# Fitting a helical minibinder to a diphosphokinase surface

How can a pair of helices cover a surface that mixes hydrophobic side chains, charged groups and exposed backbone? Burying the first is generally favorable, but polar groups stripped of water need new partners. This is the problem posed by our site on 2-amino-4-hydroxy-6-hydroxymethyldihydropteridine diphosphokinase from Thiotrichales. All structures and binding effects here are computed, not measured.

The target: MPAVFVSIGSNIEPETNFCACLASLEQNFGALRCSTIYRSAAIGFEGEAFLNAVVSFYTELSCTELKAWLKQLEVQQGRVPDQQKFSARTLDLDLLLYADLIHPDQKLPHPDILNYPFVLQPLAELAPAYKHPSLNKSLARLAKEQLKTNTLSDLAAVKLSCAKQWQVSG

The starting 71-residue minibinder: MSERLKELLAQVAKLNKKYAGFVAKMDKYLIHGEPPNKKVEKKMFAAWEKVAVVWRKIEAQHAIDRAASGQ

Mutations are always in the binder. We compare each mutant with the reference, the best design so far.

## W55M

Binder W55, on helix 2, rests against target Q27. Does methionine here make a better binder?

Result: No, it is predicted to be far poorer. No reliable bound structure emerges, so we can only suspect that the thin chain replaces the broad ring badly.

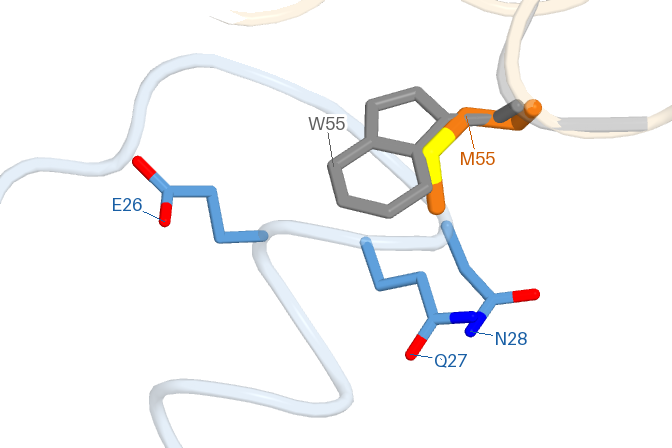
W55M is overlaid on the reference pose, with the old side chain gray, the new one orange, and target E26, Q27 and N28 blue. The close-ups each come from a single predicted structure, whose polar contacts are dashed; a bond that most other predictions lack is treated as absent in the text.

## I31N+W55S

Binder I31, on helix 1, touches target P128, while W55 meets target Q27. Do asparagine and serine weaken the interaction?

Result: Yes, the modelled interaction weakens. N31 only grazes the target, S55 finds no lasting partner, and binder L30 loses its backbone hydrogen bonds. Reduced packing is a plausible cause, though we cannot separate the mutations.

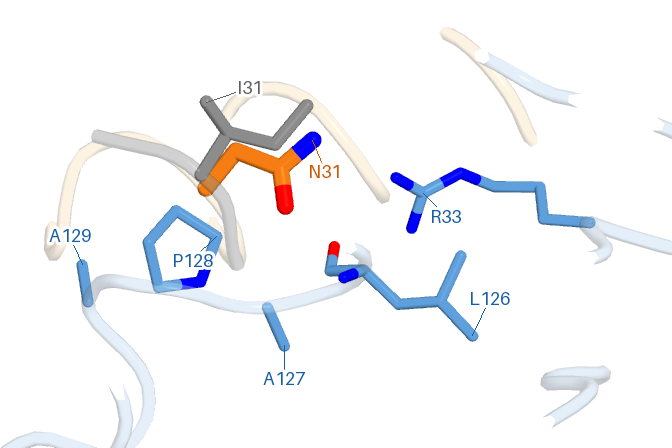
I31N is shown with target R33 and L126 through A129.

## L30V

Binder L30, on helix 1, nestles against target F5, A127 and Y130, and its backbone hydrogen-bonds to those of target A129 and Y130. Where does valine belong: stronger, weaker or unchanged?

Result: Much weaker, by prediction, with no dependable placement on the target. Shorter and branched nearer the backbone, valine may not reach the aromatic patch.

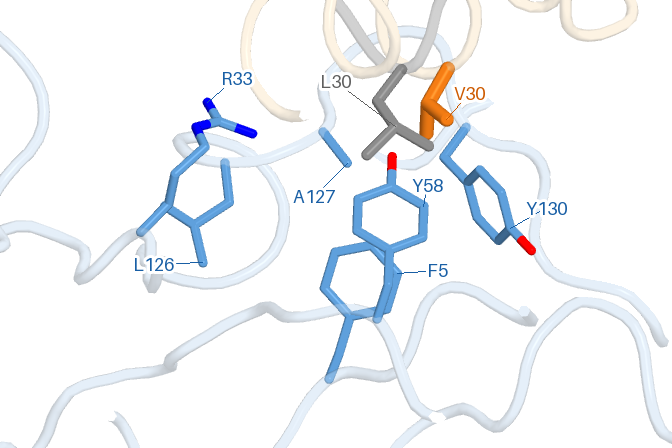
L30V is overlaid on the reference pose near target F5, Y58, A127 and Y130.

## A20W

Binder A20, on helix 1, just brushes target A31. Is tryptophan bad news for binding?

Result: Yes, very bad news in the prediction. The binding arrangement becomes uncertain, perhaps because the large ring lacks room.

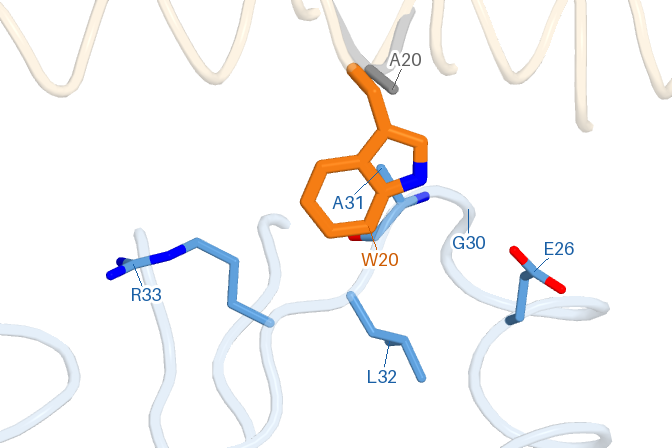
A20W is overlaid on the reference pose near target E26, A31 and R33.

## I31D

Now aspartate replaces binder I31, the neighbor of target P128. Should we worry about binding?

Result: Yes, it is predicted to worsen sharply, leaving no trustworthy structure. Despite the nearby target R33, stripping water from a carboxylate may cost too much here.

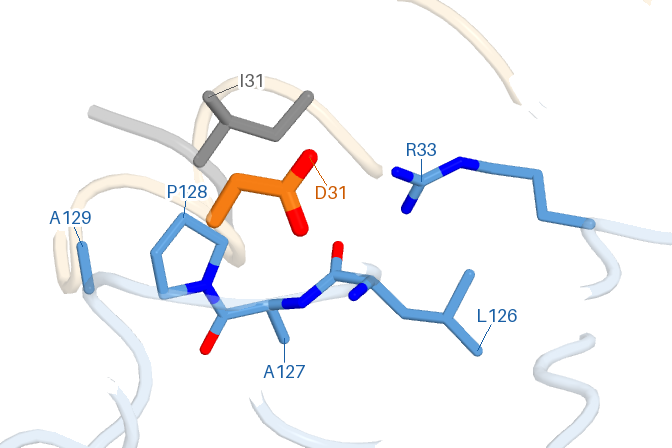
I31D is overlaid on the reference pose near target R33 and P128.

## V12K

Binder V12, on helix 1, has no consistent target contact. Is the lysine version a better binder?

Result: Yes, it is predicted to be better and becomes the reference. K12 hydrogen-bonds to the backbone of target Q27, suggesting that its length brings an amine within reach. Binder W55 gains packing with target N28, while L30 gives up its backbone bonds and its contact with target A127.

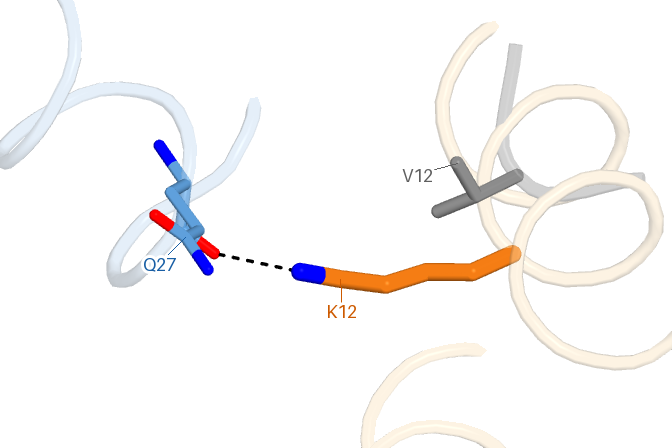
V12K is shown with target Q27.

## L30I

Binder L30 now lies against target A3, F5 and Y130. Does its isomer, isoleucine, weaken the interaction?

Result: Yes, predicted binding weakens. I30 touches target Y58 and Y130 but misses A3 and F5. As with valine, early branching seems to fit poorly.

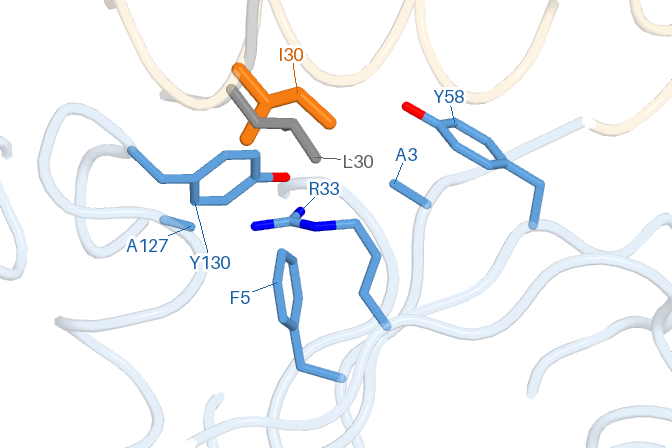
L30I is shown with target A3, F5, Y58 and Y130.

## F45R+E49K

On helix 2, binder F45 contacts target M1, and E49 has no regular target partner. Make both positive: stronger, weaker or unchanged?

Result: Stronger, by prediction, so both join V12K in the reference. R45 still contacts target M1, and K49 skims target E60. Binder L30 recovers its backbone bonds and N16 its hydrogen bond to target E26, while W48 loses one to target E60. Positive charge near that glutamate may help, but neither mutation can take sole credit.

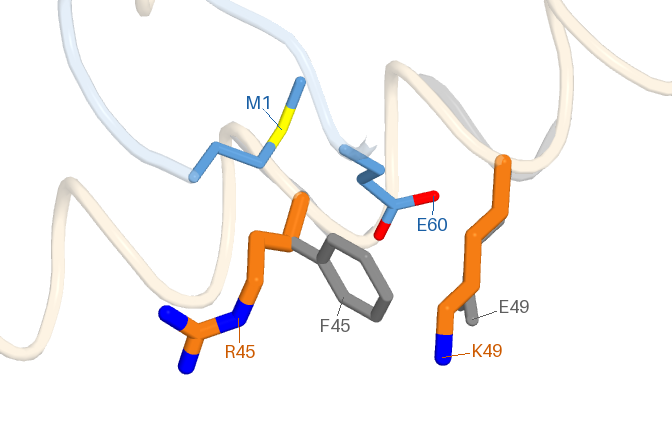
F45R+E49K is shown with target M1 and E60.

## N16L+E41Y

Binder N16, on helix 1, hydrogen-bonds to target E26 and touches target G30. Binder E41, on helix 2, hydrogen-bonds to the backbone of target M1. Are leucine and tyrosine bad news?

Result: Yes, computed binding suffers. Y41 keeps the bond and adds packing with M1, but L16 scarcely reaches G30. Binder K12, D27 and W55 also lose hydrogen bonds. Removing the amide may be responsible, although the pair leaves that open.

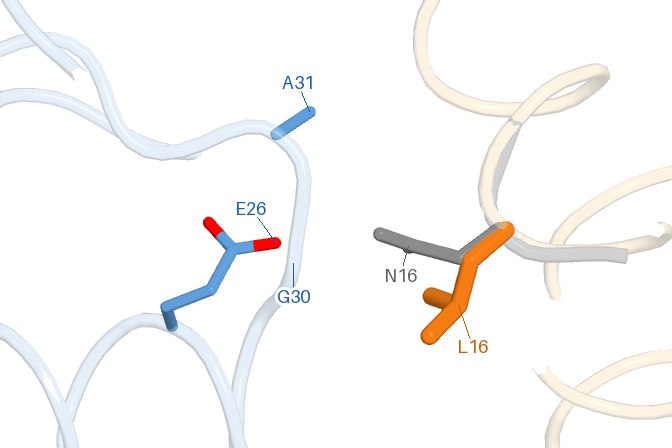
N16L is shown with target E26, G30 and A31.

## H32A

Binder H32, on helix 1, makes only glancing contact with target A129. Should trimming it to alanine worry us?

Result: No, binding is expected to improve, and H32A joins the reference. A32 also hardly touches A129. Binder N16 gains a hydrogen bond to target G30's backbone and I31 gains packing with target R33, while L30's backbone bonds disappear. The smaller residue may let the helix settle differently.

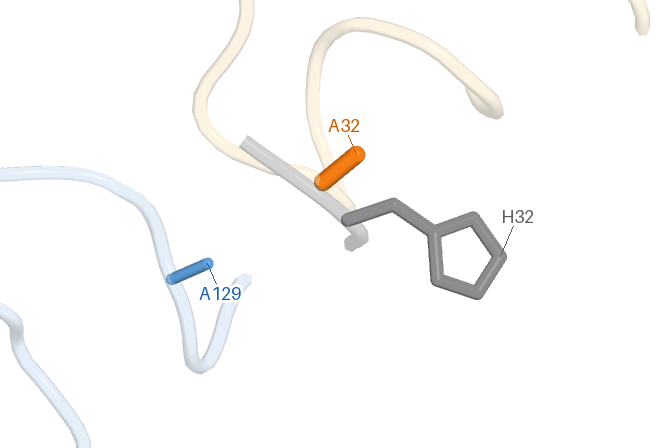
H32A is shown with target A129.

## N16H+L30S

Binder N16 hydrogen-bonds to target E26 and G30, and L30 covers target A3, F5 and Y130. Do histidine and serine make a better binder?

Result: No, a far poorer one is predicted. H16 retains only the E26 bond, and S30 merely brushes target A129 and Y130. Binder K12 loses its hydrogen bond too. Uncovering the hydrophobic patch probably contributes, though histidine may share the blame.

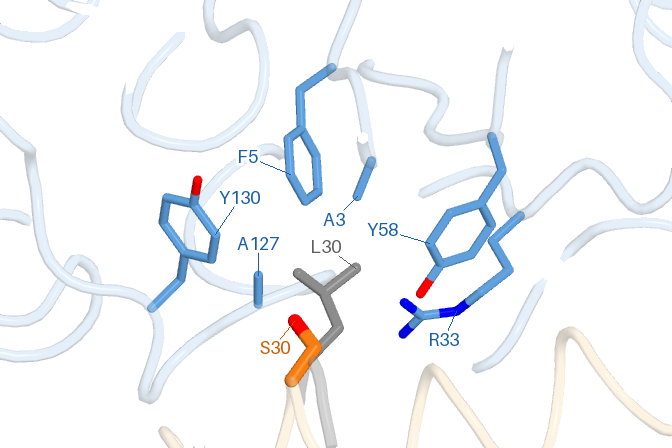
L30S is shown with target A3, F5 and Y130.

## I31V

Binder I31 leans on target R33 and P128. Does valine, one carbon smaller, weaken the interaction?

Result: No, the modelled interaction is essentially unaffected, and the reference keeps I31. V31 loses R33 but retains P128. Given the polar replacements we have seen, hydrophobic character may matter more than exact size.

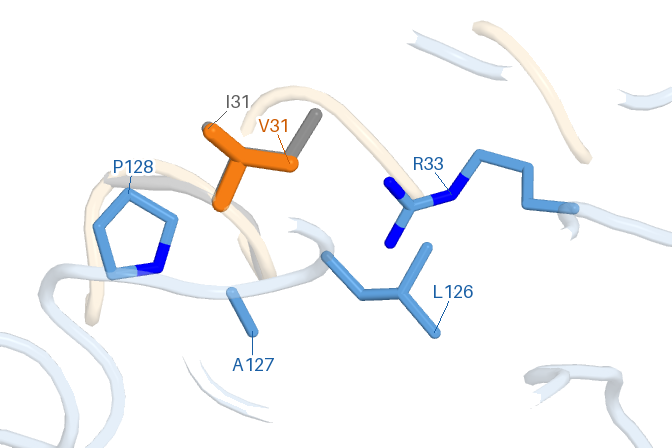
I31V is shown with target R33 and P128.

## L30M+W48L

Binder L30 contacts target A3, F5 and Y130, while W48, on helix 2, spans target M1, N28, F29, G30 and E60. With methionine and leucine, is binding stronger, weaker or unchanged?

Result: Much weaker, according to the prediction. M30 keeps F5 and Y130, but L48 keeps only M1. The lost tryptophan surface is the likelier cause, although neither mutation is tested alone.

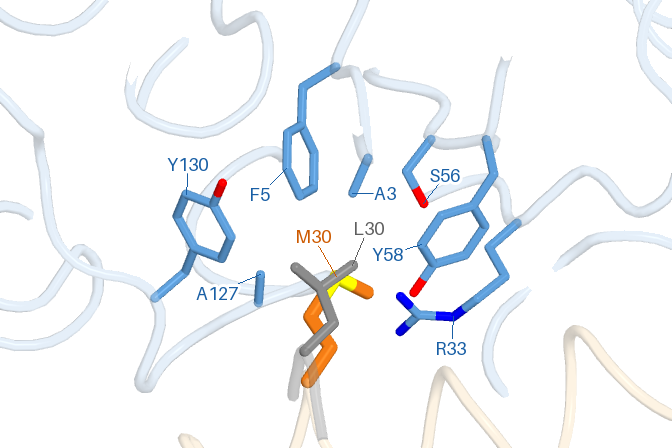
L30M is shown with target A3, F5 and Y130.

## A20V+D27K

Binder A20 lightly touches target A31. Binder D27, also on helix 1, forms a salt bridge with target R33 and a hydrogen bond with target Y58. Are valine and lysine bad news?

Result: Yes, predicted binding falls steeply, and no convincing complex forms. Lysine could repel R33, valine could crowd A31, or both.

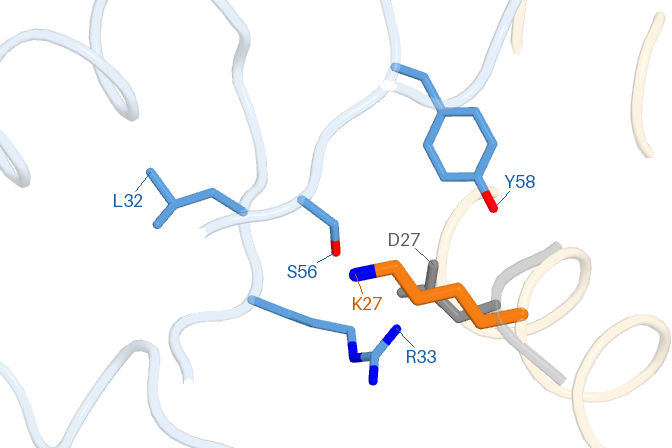
D27K is overlaid on the reference pose near target R33 and Y58.

## W55K

Binder W55 now lies across target Q27 and N28 and hydrogen-bonds to the latter. Should we fear lysine here?

Result: No, predicted binding seems little changed, and the reference keeps W55. K55 preserves the packing and hydrogen bond with N28, although binder N16 loses its bond to target E26. A long hydrogen-bond donor may suffice. Methionine and serine each lack one of those qualities, though their mutants have a different reference.

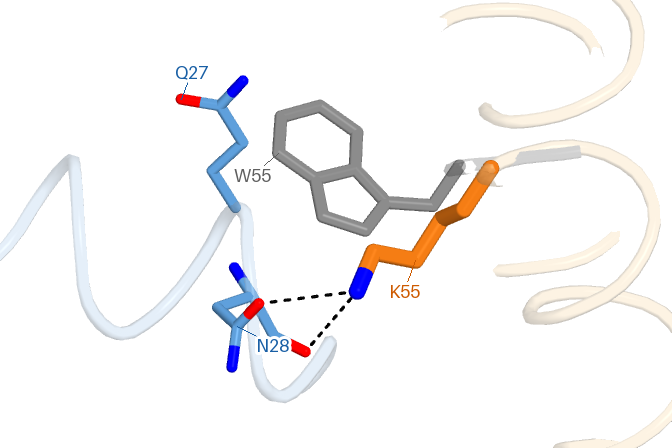
W55K is shown with target Q27 and N28.

## E59R

Binder E59, on helix 2, only grazes target N28. Does reversing its charge make a better binder?

Result: No, the two are predicted to be on par, so E59 stays. R59 makes no sustained target contact, and the position is probably too peripheral to matter much.

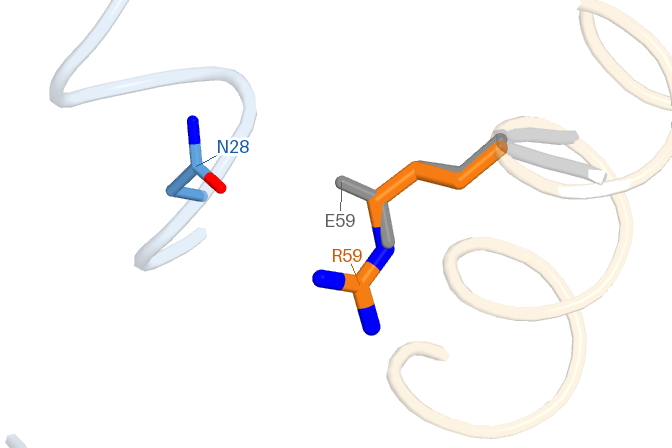
E59R is shown with target N28.

## V12K+H32A+F45R+E49K

The best design overall carries these four mutations and is predicted to bind far better than the start, with a confidently modelled interface.

Its sequence: MSERLKELLAQKAKLNKKYAGFVAKMDKYLIAGEPPNKKVEKKMRAAWKKVAVVWRKIEAQHAIDRAASGQ

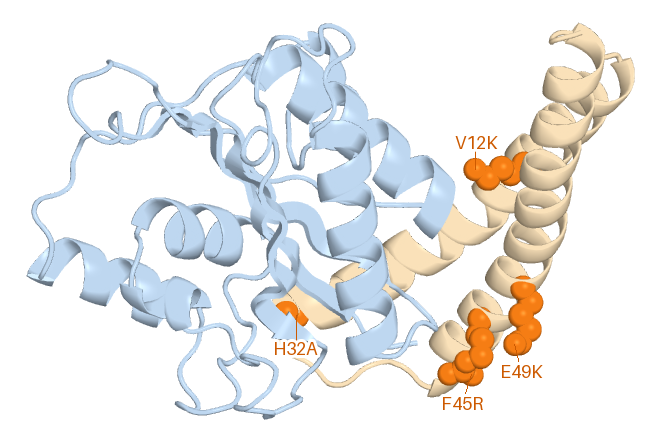
The whole complex is shown with the target pale blue, the binder pale orange, and the side chains of V12K+H32A+F45R+E49K as orange spheres.

So what does this target want? On binder helix 1, the predictions favor leucine at 30 against target A3, F5 and Y130, and isoleucine or valine at 31 beside target P128. Binder Y19, V23 and M26 add packing, though none is varied here. The favored polar partners are binder K12 for target Q27's backbone, N16 for target E26 and G30, and D27 for target R33 and Y58. Alanine suits positions 20 and 32.

On helix 2, the predictions favor the broad ring of W48, a long donor at 55 facing target N28, and positive residues at 45 and 49, with R45 forming a salt bridge to target E60 in the final model. The evidence for positions 16, 27, 45, 48 and 49 comes from paired mutations, so it is less certain.

The predictions disfavor bulk at binder position 20, short or early-branched side chains at 30 and aspartate at 31. More tentatively, they warn against a positive charge at 27, removing the amide at 16, or shrinking W48.